Designing a minibinder against a Vibrio YafO family toxin

The target was a type II toxin-antitoxin system YafO family toxin from Vibrio.

Target sequence: MESEVSSDIFIKRQQFDYKESHSLVFTLDAKLDDGEALTKVYTDFIDYKCSSSDEDMPAPSEDIQKDYEPQNSFFGKDTANRFPKPKVANENIYHVHVFDGSRSWNIWEAKEQFYRVCDTLLFYSSFLKSNTRYFHILDFLYNPDGDNKSHQKMKDDIYMQALADRAELYRKSI

Starting binder sequence: SSREFLYVYAEYMLQKALKKIRKGKSEEEIKKIEEKAEEFLEKAKEILEKSKNLREALDKIEEMLEELVKEFE

Co-folded model of the target and the binder:
Amino acid sequence: MESEVSSDIFIKRQQFDYKESHSLVFTLDAKLDDGEALTKVYTDFIDYKCSSSDEDMPAPSEDIQKDYEPQNSFFGKDTANRFPKPKVANENIYHVHVFDGSRSWNIWEAKEQFYRVCDTLLFYSSFLKSNTRYFHILDFLYNPDGDNKSHQKMKDDIYMQALADRAELYRKSI
Amino acid sequence: SSREFLYVYAEYMLQKALKKIRKGKSEEEIKKIEEKAEEFLEKAKEILEKSKNLREALDKIEEMLEELVKEFE
Repeated sequence: MESEVSSDIFIKRQQFDYKESHSLVFTLDAKLDDGEALTKVYTDFIDYKCSSSDEDMPAPSEDIQKDYEPQNSFFGKDTANRFPKPKVANENIYHVHVFDGSRSWNIWEAKEQFYRVCDTLLFYSSFLKSNTRYFHILDFLYNPDGDNKSHQKMKDDIYMQALADRAELYRKSI
Repeated sequence: SSREFLYVYAEYMLQKALKKIRKGKSEEEIKKIEEKAEEFLEKAKEILEKSKNLREALDKIEEMLEELVKEFE
């Protein structure tokens, strides 16, 4: 697995053989003013998705998240965004909660994935093409302060539309 | 801030390592492991707060974690 990281580069693509039937490709498409944090989250996100079963793609169902422990415990509740319609839904935009220390590790790890919630969110999109599943990392909002600012971004139609526009551009470039 | 998140990430790395090295240890060994874990986090915080190069800071923190794990293997 080879990757290139620089202060000016915002696209990092990595491919993994996933099962006998298909591959996973991950792309980090973020403007990194602070790339080391995002690189670590991206690396763990790859581990999270590569260790998931096919039926849990792009993200596990609510019932599965309530009953099962993922191998990668850094991530929590992982949910499709539905608004604003139709573009956010059509581009399969998701957000996943990321451990941020706002609660202790012991409290976080003791919960099933569905109940691991915080205001630190990683936004991504996913689509299937030609027997390959693509994951596109769109943004990372670190907010351990518990003031709900990251969740408020999901109510900001301009912000969400911009994420969907970037996801569409990437998907069409494949 | 990115430095604050990287400290959280260091805590996460530590907790994964602690889960492994605590297995089969005596109560006295576990107390020593916990003391070393606290020292690790204090040093990691200082390194991240004072470093001008976050990649080098992370490399040092990862080396410190590897040393801690080896001590109790």

All structures and binding outcomes here were computed, and none was measured.

The first candidate changed F to D at position 5, in the binder's first helix, where the ring had rested against target A37, V41, F74, V98, F140 and Y142. It was a far poorer predicted binder than the starting design and could not be placed reliably on the target. Burying a carboxylate among nonpolar side chains probably cost too much.

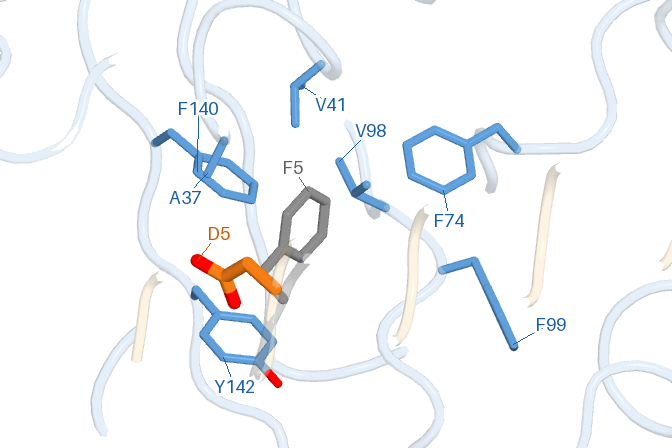
F to D at position 5, overlaid on the earlier pose near target V41, F74 and F140, with the old side chain gray, the new one orange and target residues blue. Each close-up shows one of several predicted models, with close polar atoms joined by dashes; the description keeps to bonds found in a majority of the models.

The second candidate combined V to A at position 8, Q to H at 15, K to R at 32 and L to M at 58. Binder V8 had touched target F99 and D100, Q15 had touched W105, and L58, in the third helix, had touched E36; K32 had no lasting contact. The modelled interaction got stronger, and this became the best design so far. A8 and H15 stayed against target D100 and W105, M58 reached both E36 and K40, and R32 remained free. Binder E11 gained a hydrogen bond to the target's W105 backbone. A smaller residue at position 8 may have let the helix settle closer, though no edit was isolated.

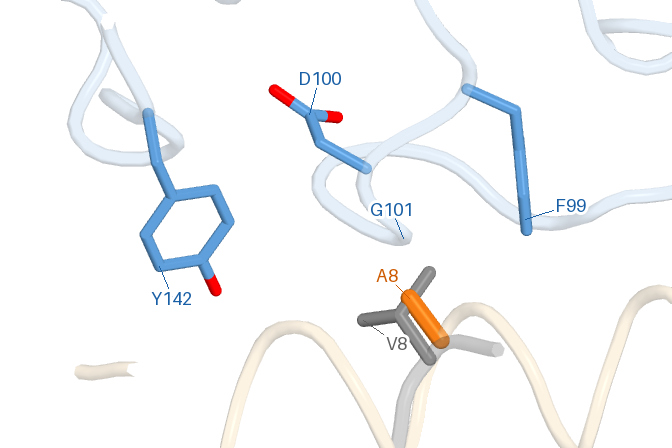
V to A at position 8, near target F99 and D100.

Next came S to A at position 2, Y to M at 9, E to T at 11 and Y to N at 12. Binder S2 had touched target D34, and E11 had touched F99 and W105. Both tyrosines had hydrogen bonded to target D44 and leaned on F74. Predicted binding fell far below that of the best design so far, with no dependable pose. Losing both rings and their hydroxyls was a plausible cause.

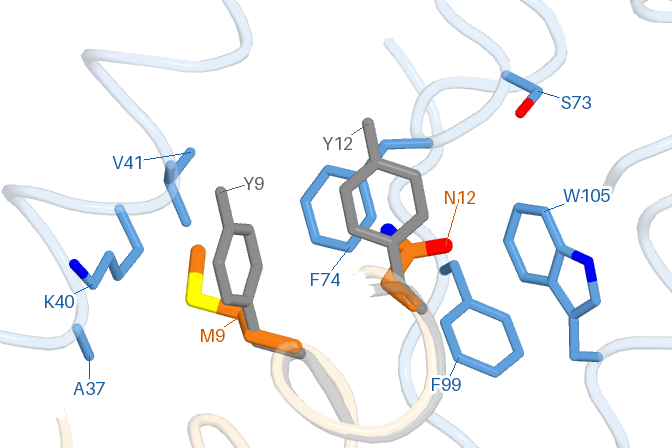
Y to N at position 12 and Y to M at 9, overlaid on the earlier pose near target K40, F74 and W105.

The fourth candidate carried F to N at position 5, L to I at 6, Y to L at 9 and L to N at 54. Binder F5 had filled the nonpolar patch and Y9 had bonded to target D44, while L6 lay against target E36 and A37 and L54 grazed D34 and E36. The modelled interaction got much weaker, and the binder's placement was uncertain. A polar amide at position 5 and the missing hydroxyl at 9 could each have contributed.

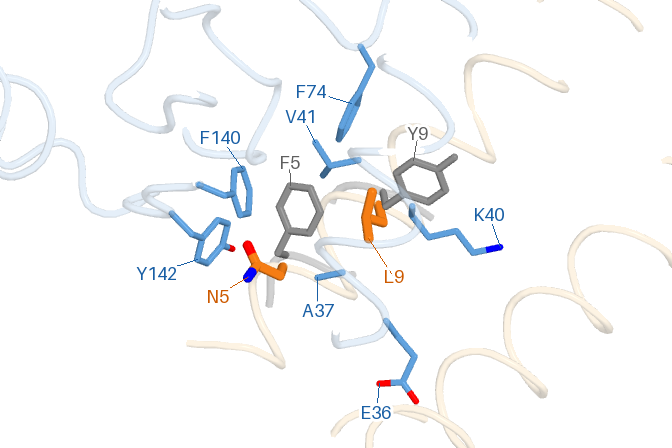
F to N at position 5 and Y to L at 9, near target V41, F74 and F140.

A single edit followed, S to E at position 2, where serine had touched target D34. This was expected to enhance affinity and was carried forward. Binder E2 lay against target A37 and hydrogen bonded to the backbone of E36 and A37. Backbone NH groups near the start of a helix often lack partners, so a carboxylate could probably cap them despite the acidic side chains nearby.

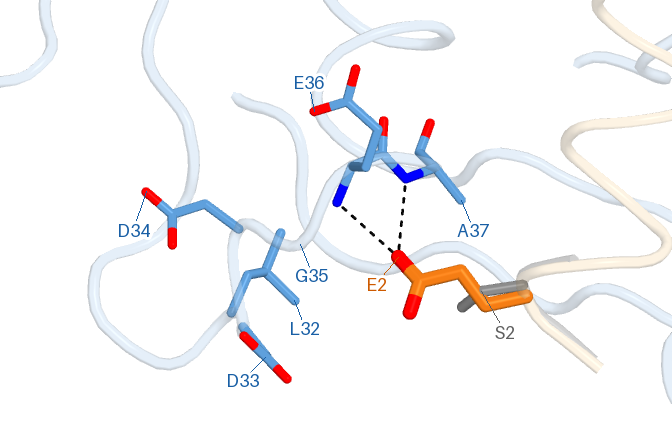
S to E at position 2, near target D34, E36 and A37.

The sixth candidate changed E to Y at position 11, K to R at 16, K to M at 19 and M to K at 58. Binder E11 had bonded to the target's W105 backbone, K19 had formed a salt bridge with E109, and M58 had touched E36 and K40; K16 had no steady partner. The result was a far poorer predicted binder with no trustworthy pose. Lost polar contacts, or a new positive charge beside target K40, might explain it.

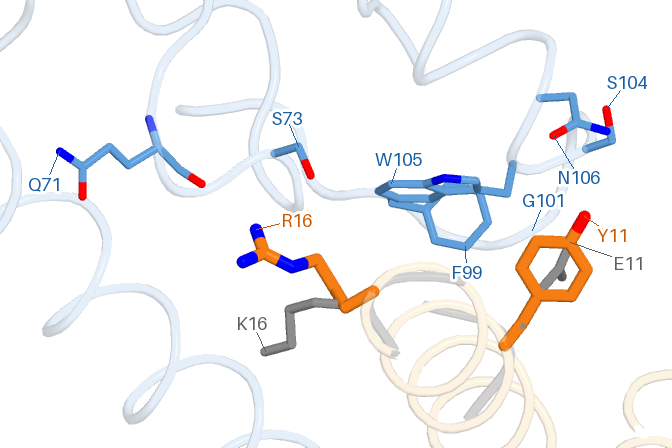
E to Y at position 11 and K to R at 16, overlaid on the earlier pose near target S73, F99 and W105.

Another candidate combined S to G at position 1, E to I at 2, E to R at 4 and L to K at 6. Binder S1 had grazed target Y142 and E4 had rested on it, while E2 and L6 had met E36 and A37. These edits were expected to reduce affinity greatly. Binder R4 formed a salt bridge with target D145, and K6 paired with D34 and E36, but I2 could not make the glutamate's backbone hydrogen bonds, and binder F5 lost target V98. Exposed salt bridges apparently did not repay those losses.

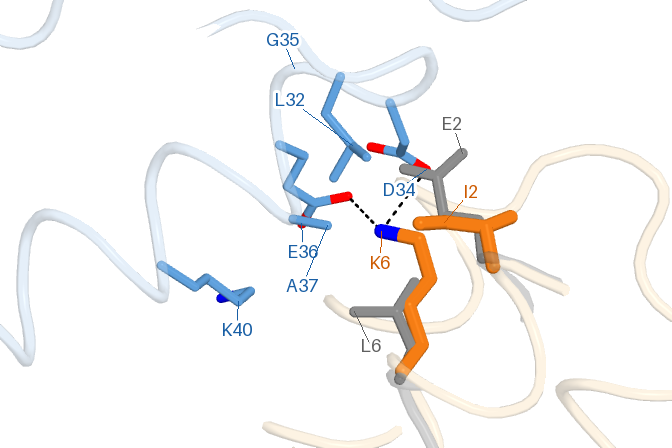
E to I at position 2 and L to K at 6, near target D34, E36 and A37.

The eighth candidate changed F to M at position 5, replacing the ring in the nonpolar patch. Predicted binding was about the same, and the edit was not kept. Binder M5 retained target A37, F74, F140 and Y142, gave up V41 and V98, and added D100. The patch therefore seemed to need nonpolar bulk, but not necessarily a ring.

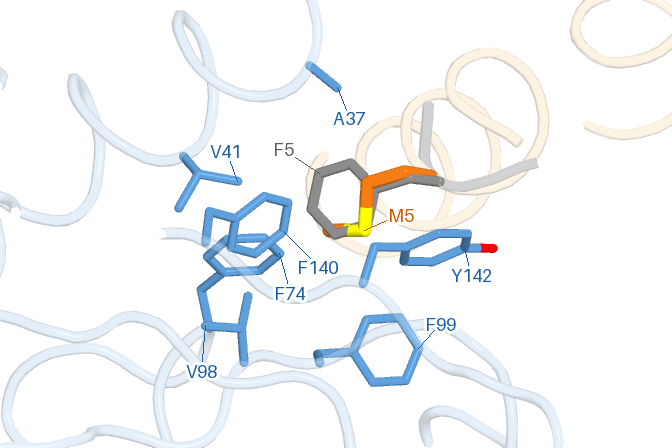
F to M at position 5, near target A37, F74, F140 and Y142.

Then came A to V at position 10, a first-helix site with no steady target contact. The modelled interaction hardly changed, so the best design so far stood. Valine found no partner either, which probably explained the indifference.

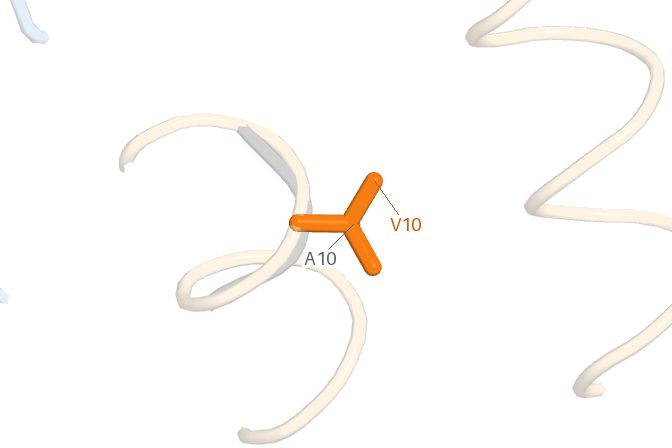
A to V at position 10, with no target residue close enough to draw.

The tenth candidate joined F to M at position 5 and A to V at 10 with M to K at 13 and K to T at 16. Of the old residues, only F5 had held steady contacts, in the nonpolar patch. This was a better predicted binder, and all four edits were carried forward. Binder K13 brushed target D44, T16 brushed S73 and W105, and Y12 gained a hydrogen bond to N72. Since the first two edits had been neutral alone, the gain probably came from positions 13 and 16 or from the combination.

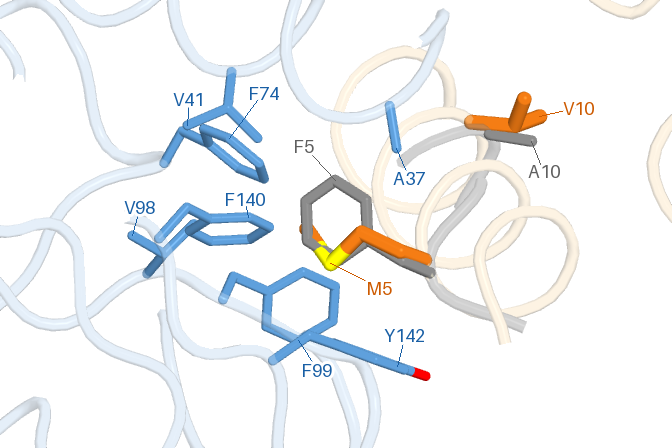
F to M at position 5 and A to V at 10, with target A37, F74 and F140.

The next edit was Y to E at position 12. The tyrosine had hydrogen bonded to target D44 and N72 and lain against F74, F99 and W105. The modelled interaction got weaker, and the edit was dropped. Binder E12 bonded to target S73 and the F74 backbone, but brought its negative charge close to D44, and binder Y9 also lost its bond to D44. Repulsion and the missing ring likely outweighed the new hydrogen bonds.

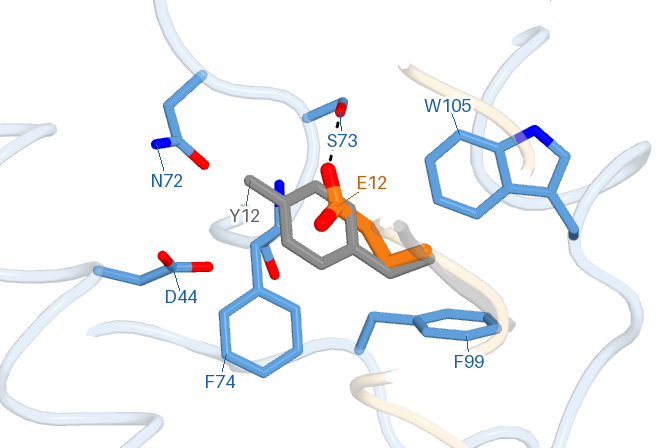
Y to E at position 12, near target D44, S73, F74 and W105.

The twelfth candidate changed Y to D at position 9, where tyrosine had lain along target K40 and F74 and bonded to D44. Expected affinity dropped sharply, and no reliable pose emerged. Aspartate was probably too short to cover this surface, and it replaced a hydrogen bond donor with a charge that would repel target D44.

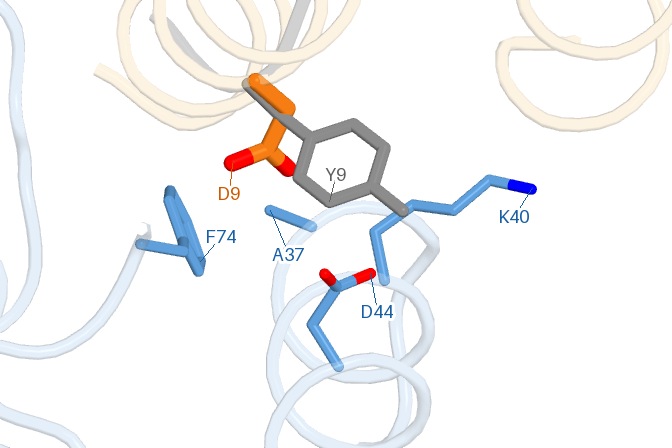
Y to D at position 9, overlaid on the earlier pose near target K40, D44 and F74.

The following candidate carried E to I at position 4, L to F at 6, Y to N at 9 and L to N at 54. Binder E4 had grazed target Y142, L6 and L54 had touched E36, and Y9 had spanned K40, D44 and F74. It was a much poorer predicted binder, with its position on the target unresolved. Loss of Y9 was again a likely contributor, although the other edits could not be cleared.

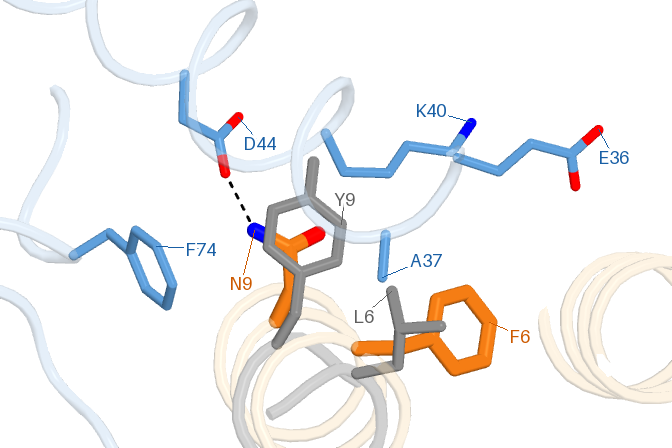
Y to N at position 9 and L to F at 6, near target E36, K40 and D44.

The fourteenth candidate combined E to L at position 4, A to L at 8, Y to M at 9 and L to V at 54. Binder A8 had sat against target F99 and D100, Y9 had bonded to D44, E4 had grazed Y142 and L54 had touched E36. The modelled interaction became far weaker. Binder L8 extended to target G101, and M9 covered K40, V41, D44 and F74, yet neither M9 nor Y12 bonded to D44. Nonpolar contact apparently could not replace those hydrogen bonds, and the larger L8 may have displaced the helix.

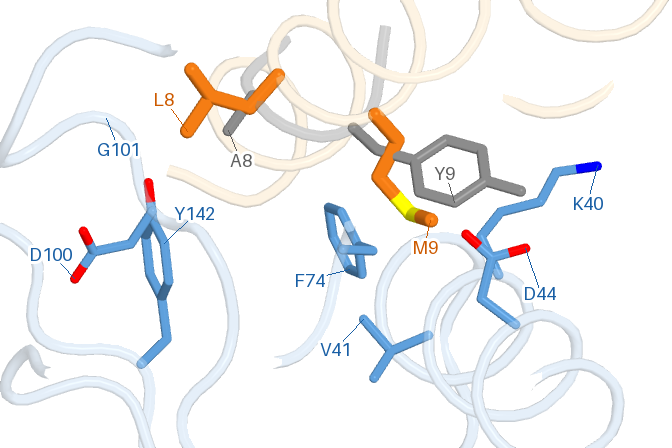
Y to M at position 9 and A to L at 8, near target D44, F74 and D100.

Next were E to R at position 2, K to L at 19, L to R at 54 and E to L at 62. Binder E2 had bonded to the backbone of target E36 and A37, L54 had touched E36, and K19 and E62 had formed salt bridges with E109 and K40. Together the edits were expected to reduce affinity. Binder R2 and L19 had no steady contacts, and L62 only skimmed target K40. A new salt bridge from R54 to target D34 was seemingly too little compensation.

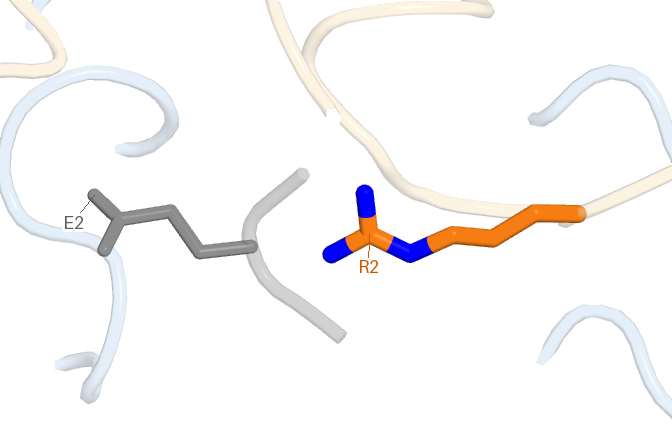
E to R at position 2, with the old binder overlaid on the new pose and no target residue close enough to draw.

The sixteenth candidate changed S to T at position 1, E to W at 2, A to G at 8 and Y to F at 12. Binder S1 had grazed target Y142, A8 had touched F99 and D100, and E2 and Y12 had supplied their hydrogen bonds. Predicted binding was far weaker, and the complex had no credible arrangement. Phenylalanine lacked the hydroxyl for target D44 and N72, tryptophan could not cap the backbone, and glycine may have loosened the helix, so the cause remained open.

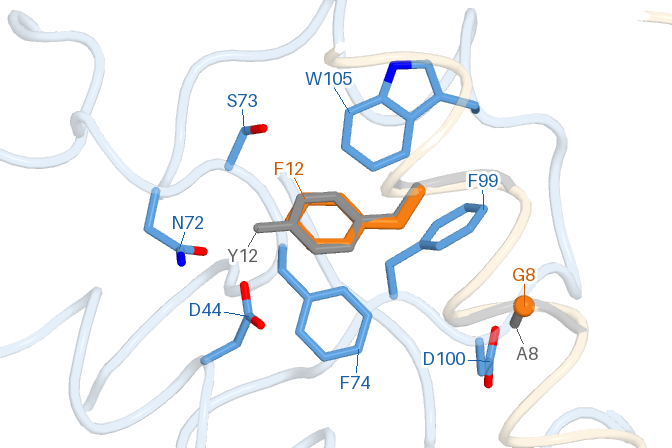
Y to F at position 12 and A to G at 8, overlaid on the earlier pose near target D44, N72 and F99.

A further candidate carried E to A at position 4, L to Y at 6, K to Y at 19 and R to S at 55. Binder E4 had grazed target Y142, L6 and R55 had touched E36, and K19 had paired with E109. It was a far poorer predicted binder. Binder Y6 bonded to the backbone of target E36 and A37, but E2 lost its side-on contact with A37, M58 left E36, and Y19 found no partner. The bulky Y6 may have crowded this corner while the salt bridge was lost.

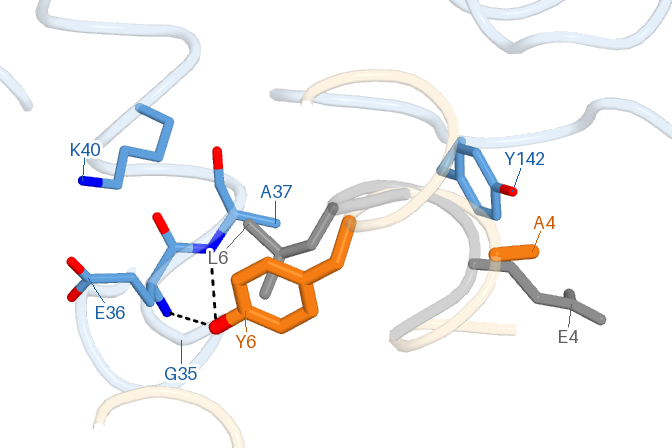
L to Y at position 6 and E to A at 4, near target E36, A37 and Y142.

The tenth candidate remained the best overall, a far better predicted binder than the start, with a confidently modelled interface.

Final binder sequence: SEREMLYAYVEYKLHTALKKIRKGKSEEEIKRIEEKAEEFLEKAKEILEKSKNLREAMDKIEEMLEELVKEFE

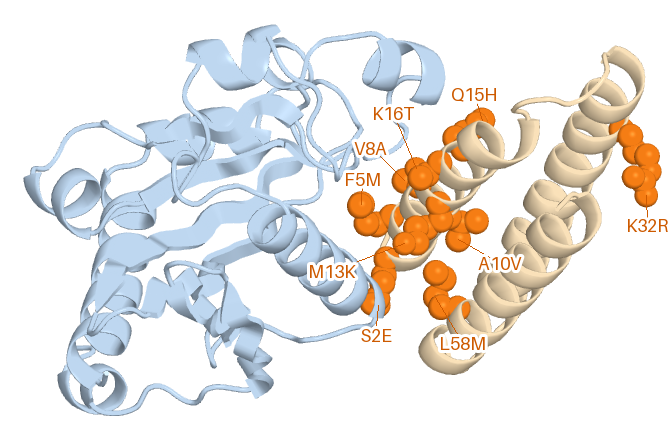
The final complex, with the target pale blue, the binder pale orange and side chains that differ from the start as orange spheres.

For this target, the predictions favor an interface carried mainly by the binder's first helix. Position 5 needs a sizeable nonpolar residue, F or M, against target A37, F74, F140 and Y142. Tyrosines at 9 and 12 suit the mixed surface, offering rings to target F74 and hydroxyls to D44. Glutamate at 2 is favored for bonding to the backbone of target E36 and A37.

With less certainty, because these positions changed only in groups, the predictions favor a small alanine at 8, leucine at 6, and the salt bridges from binder K19 to target E109 and from binder E62 to target K40. They argue against acidic residues at 5, 9 or 12, and against trading the tyrosines' or E2's hydrogen bonds for extra nonpolar contact or peripheral salt bridges.